# Reading a nanobody interface on a Bacteroidota RNA-binding protein

Our target is an RNA-binding protein from Bacteroidota, possibly a single domain of it: MSDQYYRFNKDNVRRKTGTISLKEAIDDLLNLYKLRGKYNETYIVAYWEKIMGKPIASRTSKIYVSEGKLFIQIDSAPLRSELLMAKNKIIQLINQEIGEEMIREVIFI

Our starting binder is a nanobody of 115 residues: QLQLVESGGGLVQAGGSMRLSCAASRNIEDYRMGWHRQAPGKQRELVAKISVLGAQYADSVKGRFTISRDNTKNTVYLQMNSLKVEDTAVYYCAAVDYDTEDPYWGQGTQVTVSS

Here is the predicted structure of the unmutated complex.
């Protein structure tokens, strides 16, 4: 939260105009955490080509994230076979892009 | 139709180094590229392959050979170090189309390692 760098605020007046209960503050934090997780899942799907490159992305027919698992369907048999042998590399590339350990397992469907 | 032309082969002394090149007639981004070799009296064998997630090598060349690709030049390379007489063979560039699985082969380039 940025304070405005100059205001005629005294005491706790700034907090009083946005005063919320402890319950409301906890609920807001939980909602933000939920939205961040949802954003990261959406980001992986939206930026799949950036993360993995065009040859993989153009042959991916289904992709989604659920509970730390990445589900992907690859239309190319030779590419699918190579990716099956490299699941840890896939996890590494995705988590490096996100900046956190979000994906823990890759499942081919 | 993808065409592959190898170059860079020749005569080299054991312990030496050599770099093979494989020029492709079009974009190679959608292909798994590789090098195979066939020594006199032996079957053709995989030496190295390079795909979207990295390179893989035959046990006999690990640590001595490095495959690389430059998609902007449509070229694949095989850097061969610490060459042995047993590396003497015709080396072939290979490509496999990710969509059709069709294989493509170059004409080959001779590598001869002398003791």
């Amino acid at each position: 939260m940025s304070d405005q760098y100059y205001r005629f605020n005294k005491d706790n007046v700034r907090r009083k105009t946005g005063t919320i209960s402890l319950k409301e503050a906890i609920d807001d934090l939980l909602n933000l955490y939920k939205l961040r997780g949802k954003y990261n899942e959406t980001y992986i799907v939206a930026y799949w080509e950036k993360i993995m490159g065009k040859p993989i992305a153009s042959r991916t027919s289904k992709i989604y994230v659920s509970e730390g698992k990445l589900f992907i369907q690859i239309d190319s048999a030779p590419l699918r076979s190579e990716l099956l042998m490299a699941k840890n590399k896939i996890i590494q590339l995705i988590n490096q892009e996100i900046g956190e350990e979000m994906i823990r397992e890759v499942i081919f469907i | 139709q993808l065409q592959l032309v190898e170059s860079g082969g020749g005569l080299v002394q054991a312990g030496g180094s050599m770099r093979l090149s494989c020029a492709a007639s079009r974009n190679i981004e959608d292909y798994r590229m590789g090098w195979h070799r066939q020594a006199p009296g032996k079957q053709r064998e995989l030496v190295a392959k390079i795909s979207v997630l990295g390179a893989q090598y035959a046990d006999s060349v690990k640590g001595r050979f490095t495959i690389s690709r430059d998609n902007t030049k449509n070229t694949v390379y095989l850097q061969m170090n610490s060459l042995k007489v047993e590396d003497t063979a015709v080396y072939y560039c290979a490509a496999v189309d990710y969509d059709t699985e069709d294989p493509y082969w170059g004409q080959g380039t001779q590598v001869t390692v002398s003791s």

Let's get our bearings, numbering each chain sequentially rather than by an antibody scheme. The site is mostly helical, with hydrophobic target residues such as I56, L79 and L83 alongside the charged R59 and E82. The binder's CDR1 forms salt bridges to both charges, CDR2 lies against hydrophobic side chains, and CDR3 reaches the area around target R59 and P78.

Every structure and binding change here is a computational prediction, not an observation.

## L53N/Y98L

L53N/Y98L, when placed in the starting design, shifts predicted binding very unfavorably. Binder L53, in CDR2, rests against target I56, L83, A86 and I90, while Y98, in CDR3, contacts target R59, P78 and L79 and hydrogen-bonds to S76 and E82. The variant has no reliable pose. Losing hydrophobic surface is a plausible cause, but we can't divide the blame, and neither substitution stays.

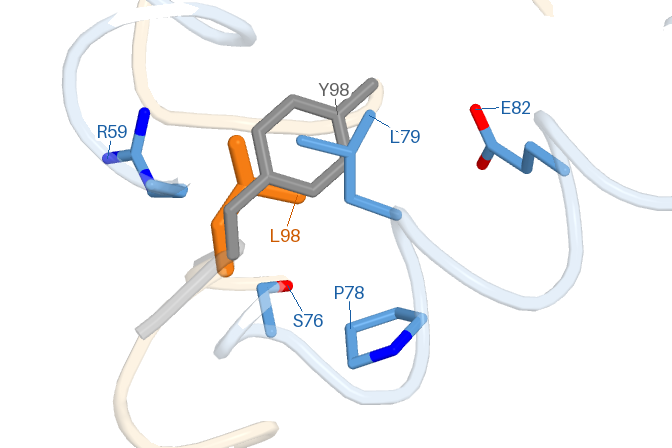
Y98L is laid onto the earlier design's pose, with the old side chain gray, the new one orange, and target R59, S76, P78, L79 and E82 blue. These views use one predicted model apiece and draw its polar contacts as dashes; the discussion ignores those that don't recur across predictions.

## G54I

If we make G54I, the binder is predicted to bind far more strongly. This CDR2 glycine has no lasting contact with the target, whereas isoleucine reaches target M85 and A86. Binder L53 also picks up target M52, V96 meets target P78, and S51 trades its hydrogen bond to target E82 for packing. The added hydrophobic coverage probably explains the gain, and we carry G54I forward.

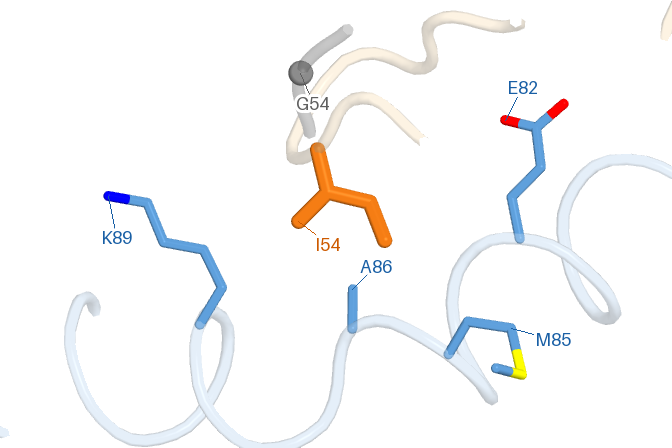
G54I is shown with target E82, M85, A86 and K89.

## S51N

The bottom line on S51N is much poorer predicted binding. In CDR2, serine sits against target E82, and asparagine hydrogen-bonds to it. But look at the neighbors: binder V52, I54 and L53 lose target P55, M85 and I56, respectively. The larger side chain seems to buy its hydrogen bond at the expense of the loop's packing, so we keep serine.

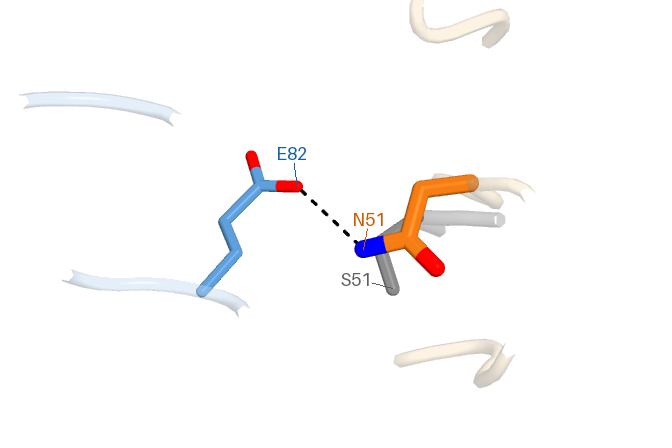
S51N is shown beside target E82.

## V96L/P103Q

The predicted effect of V96L/P103Q, judged against the best design so far, is an improvement. Both positions are in CDR3. Leucine touches target P78 just as valine does, and neither proline nor glutamine at 103 has a steady target partner. Leucine may fit more snugly, but the contacts don't explain the gain or tell us which substitution earns it. Both go forward.

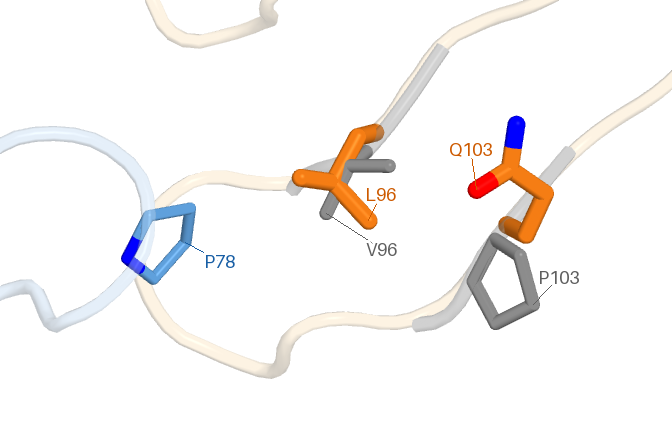
V96L/P103Q is shown with target P78.

## E29R/Y98K

Here's the takeaway for E29R/Y98K: predicted binding deteriorates sharply. Binder E29, in CDR1, only grazes target P55, while Y98 lies against target R59, P78, L79 and E82 and supplies hydrogen bonds too. The variant can't be placed with confidence. Losing the ring is the natural suspect, although the charge reversal at 29 could contribute. We drop both.

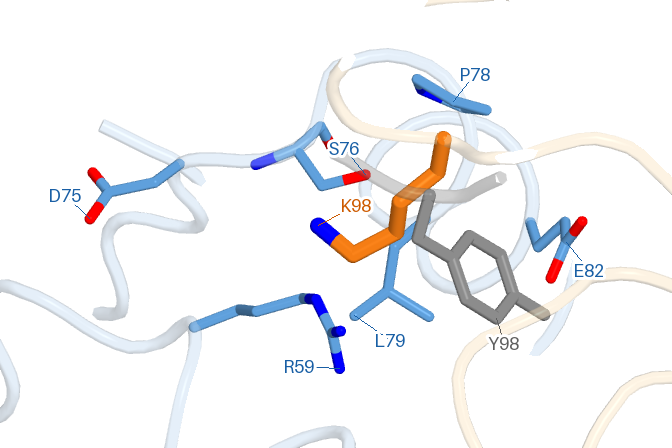
Y98K is laid onto the earlier design's pose, among target R59, D75, S76, P78, L79 and E82.

## V52L

The outcome of V52L is no real change in predicted binding. Valine at this CDR2 position contacts target P55 and I56, and so does leucine; elsewhere, binder D30 loses its packing against target R59. Apparently either aliphatic side chain serves this patch, and the extra carbon finds no new partner. Valine stays.

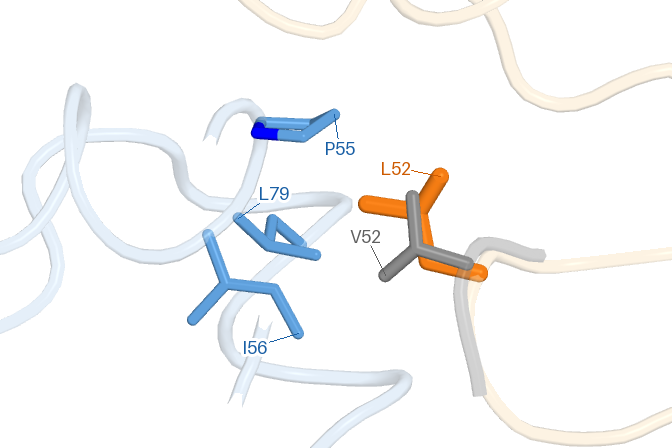
V52L is shown with target P55, I56 and L79.

## L53T

L53T, when placed in the best design so far, moves predicted binding strongly in the unfavorable direction. Leucine nestles among target M52, I56, L83 and I90. Threonine merely brushes target I51 and K89, and binder S51 also comes away from target E82. A short, partly polar side chain probably can't fill this hydrophobic pocket, so we retain leucine.

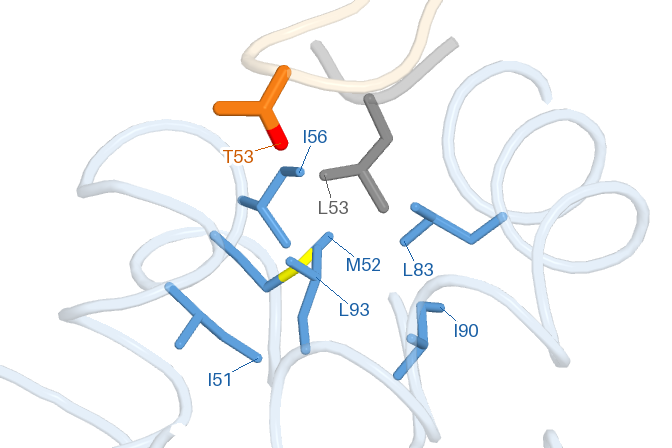
L53T is shown among target I51, M52, I56, L83, I90 and L93.

## I54L

If we make I54L, the binder is expected to bind about as strongly as before. Here isoleucine contacts target A86, while leucine contacts both M85 and A86. The two isomers offer similar hydrophobic bulk, which may matter more than where they branch. Notice that an added contact needn't bring an advantage. We stay with isoleucine.

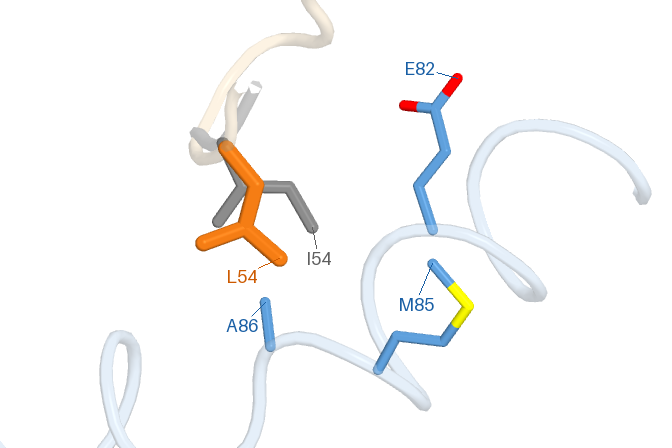
I54L is shown with target E82, M85 and A86.

## D30M/D99E

The bottom line on D30M/D99E is far poorer computed binding. Binder D30 in CDR1 and D99 in CDR3 each form a salt bridge with target R59. Methionine instead lies against target K54 and P55, while glutamate touches R59 without bridging, despite keeping the charge. Binder Y98 loses R59 as well. Disrupting this network is the likely cost, though we can't separate the substitutions. Both aspartates remain.

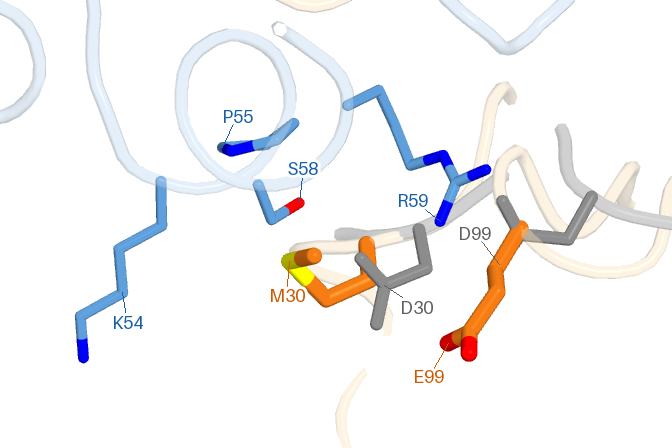
D30M/D99E is shown with target K54, P55, S58 and R59.

## S51G

Judged against the best design so far, the modelled effect of S51G is an improvement in binding. Serine rests against target E82, glycine hardly reaches it, and binder R32 loses its salt bridge to that same glutamate. Those losses don't explain a gain. Perhaps removing the side chain relieves crowding or lets CDR2 settle more comfortably. We carry S51G forward.

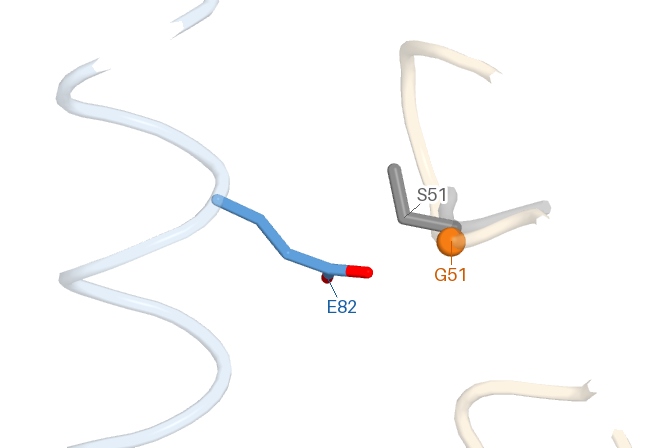
S51G is shown beside target E82.

## R32E/V52F

Here's the takeaway for R32E/V52F: predicted binding deteriorates. Binder R32, in CDR1, now has no steady partner, and glutamate there puts a negative charge near target E82. At binder 52, phenylalanine keeps valine's contact with target I56, adds P55, R59 and L79, and makes a backbone hydrogen bond to E82. Repulsion may outweigh that packing, or the ring may itself be awkward, since binder D30 stops packing against target R59. Neither is kept.

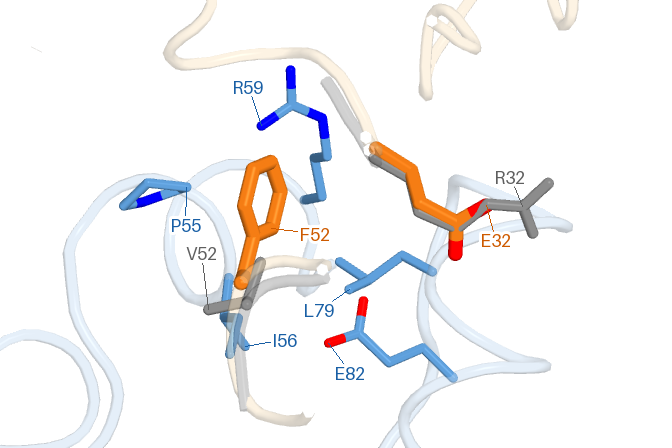
R32E/V52F is shown with target P55, I56, R59, L79 and E82.

## V52K/Y98W

The outcome of V52K/Y98W is a large loss of predicted binding. Lysine keeps valine's contact with target I56 and adds M52, bringing a charge to hydrophobic surroundings. Tryptophan meets target I56, L79 and E82, but lacks tyrosine's hydrogen bonds and its contacts with R59 and P78. Binder D30 also loses its salt bridge to target R59. Either substitution could be responsible, and we leave both behind.

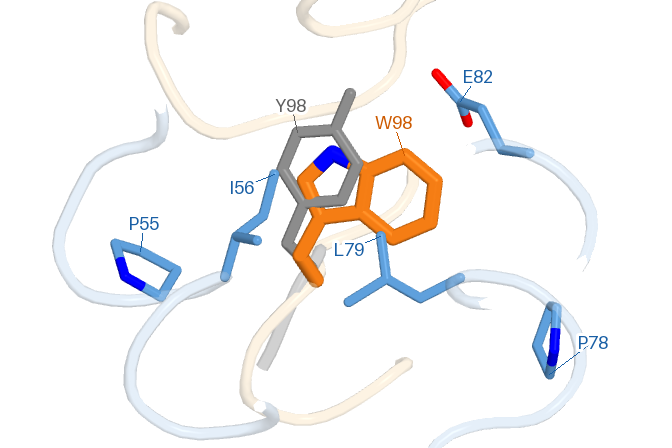
Y98W is shown with the old binder laid onto the new pose, near target P55, I56, P78, L79 and E82.

## G51Y

Placed in the best design so far, G51Y shifts predicted binding unfavorably. Where glycine scarcely meets target E82, tyrosine lies against E82 and M85, and binder L53 gains target K89 and I90. So the contacts alone would mislead us. A ring here may strain the loop, which fits the earlier preference for glycine over serine and serine over asparagine. Glycine stays.

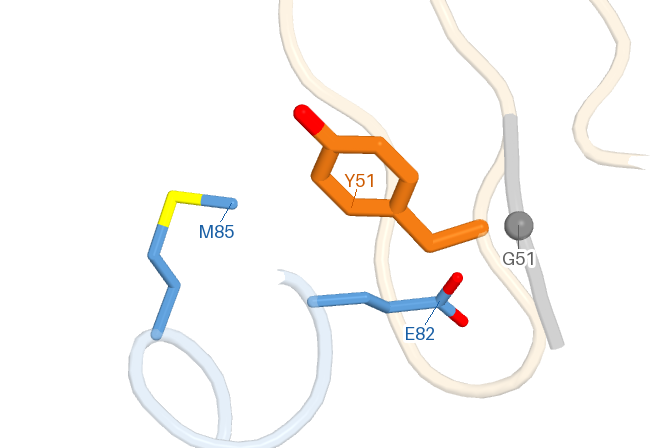
G51Y is shown with target E82 and M85.

## G51F/I54L

With G51F/I54L, the binder is predicted to bind far less strongly. The pose shifts: phenylalanine lands on target P55, I56 and L79, and binder 54 leaves target M85 and A86 for M52. Binder R32 and K49 gain salt bridges to target E82, but L53 loses target I56 and L83, and binder L96 loses target P78. The pair appears to displace the hydrophobic core of the interface, and we take neither.

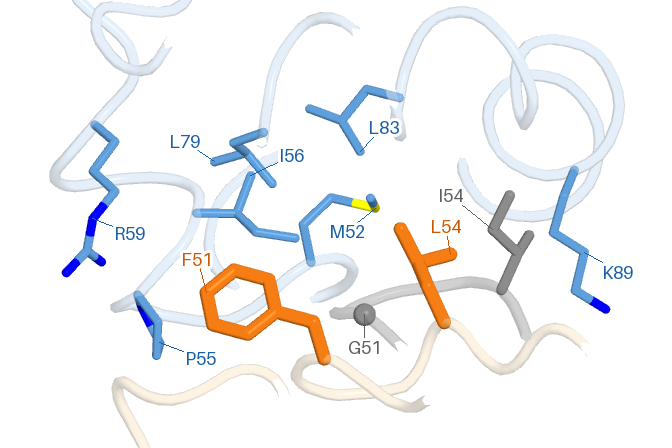
G51F/I54L is shown with target M52, P55, I56, R59, L79, L83 and K89.

## I54L on its own

The bottom line on I54L alone is that predicted binding is essentially unaffected. Leucine keeps target M85, gives up A86, and meets E82 through both packing and a backbone hydrogen bond. This is a useful comparison, because it points to phenylalanine at binder 51, alone or in combination, as the trouble in the previous variant. We continue with isoleucine.

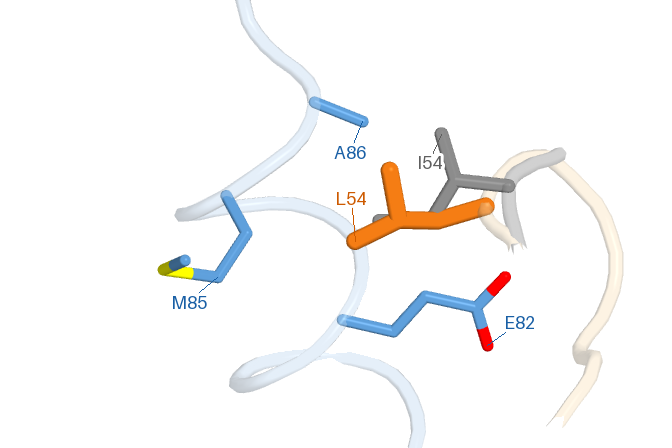
I54L is shown beside target E82, M85 and A86.

## Y98K

The computed effect of Y98K on binding, against the best design so far, is a large reduction. Tyrosine contacts target R59, P78 and L79, hydrogen-bonds to E82, and reaches S76 through its backbone. With lysine, no dependable pose emerges, and this time one substitution suffices. A flexible cation presumably replaces neither ring nor hydroxyl, and may be repelled by target R59. We keep tyrosine.

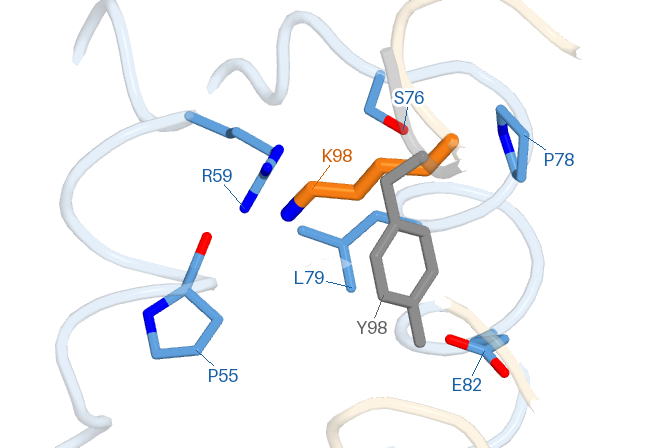
Y98K is laid onto the earlier design's pose, with target P55, R59, S76, P78, L79 and E82.

## L53M

Here's the takeaway for L53M: predicted binding holds about steady. Methionine retains leucine's contacts with target M52, I56, L83 and A86, extends to K89 and I90, and adds backbone hydrogen bonds to E82 and K89. It seems to fill the pocket as threonine cannot, though its flexibility may offset the extra contacts. Leucine stays.

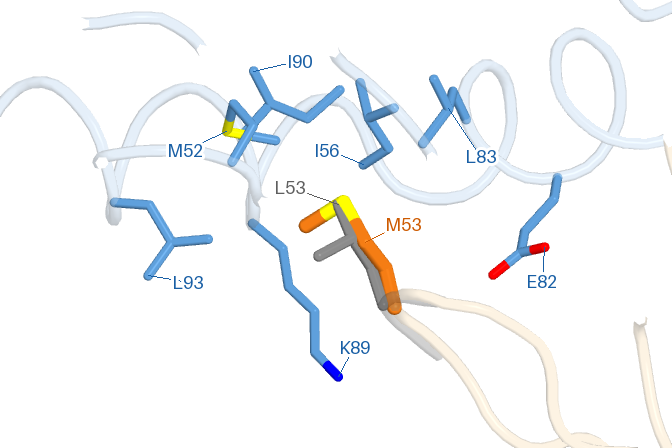
L53M is shown among target M52, I56, E82, L83, K89, I90 and L93.

## S51G/G54I/V96L/P103Q

The best design overall carries S51G/G54I/V96L/P103Q. It is predicted to bind far better than the start, with a confidently modelled interface.

Here is its sequence: QLQLVESGGGLVQAGGSMRLSCAASRNIEDYRMGWHRQAPGKQRELVAKIGVLIAQYADSVKGRFTISRDNTKNTVYLQMNSLKVEDTAVYYCAALDYDTEDQYWGQGTQVTVSS

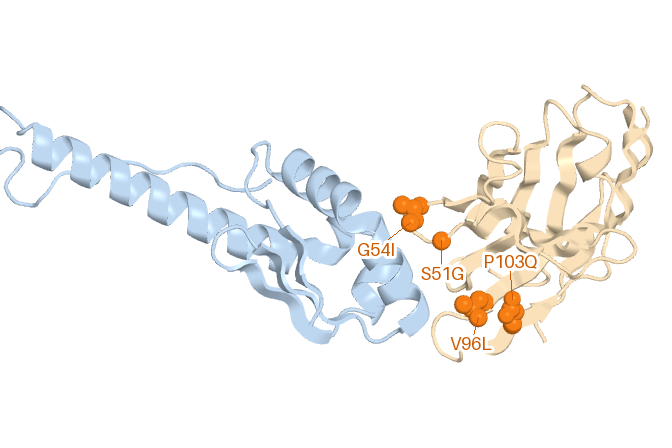
The whole final complex is shown with the target pale blue, the binder pale orange, and the side chains that differ from the start as orange spheres.

So what does this target want from a binder? In CDR2, the predictions favor a tiny residue followed by a hydrophobic run. Glycine does best of those tried at 51. Valine or leucine at 52 covers target I56; leucine or methionine at binder 53 fills the pocket of target M52, I56, L83 and A86; and isoleucine or leucine at binder 54 covers the area around target M85.

In the other loops, they favor tyrosine at 98, which combines packing against target R59, P78 and L79 with hydrogen bonds to S76 and E82. They also favor keeping binder D30 and D99 together as partners for target R59. Binder L96, beside target P78, and Q103 are supported only as a pair.

They argue against larger side chains at binder 51, a short polar residue at 53, a bare glycine at 54 and lysine at 98. Leucine or tryptophan at 98, lysine or phenylalanine at 52, and an acid at 32 near target E82 are also suspect, though each appears only alongside another substitution. Above all, the predictions favor keeping binder 53 and 98 well seated over collecting extra contacts around them.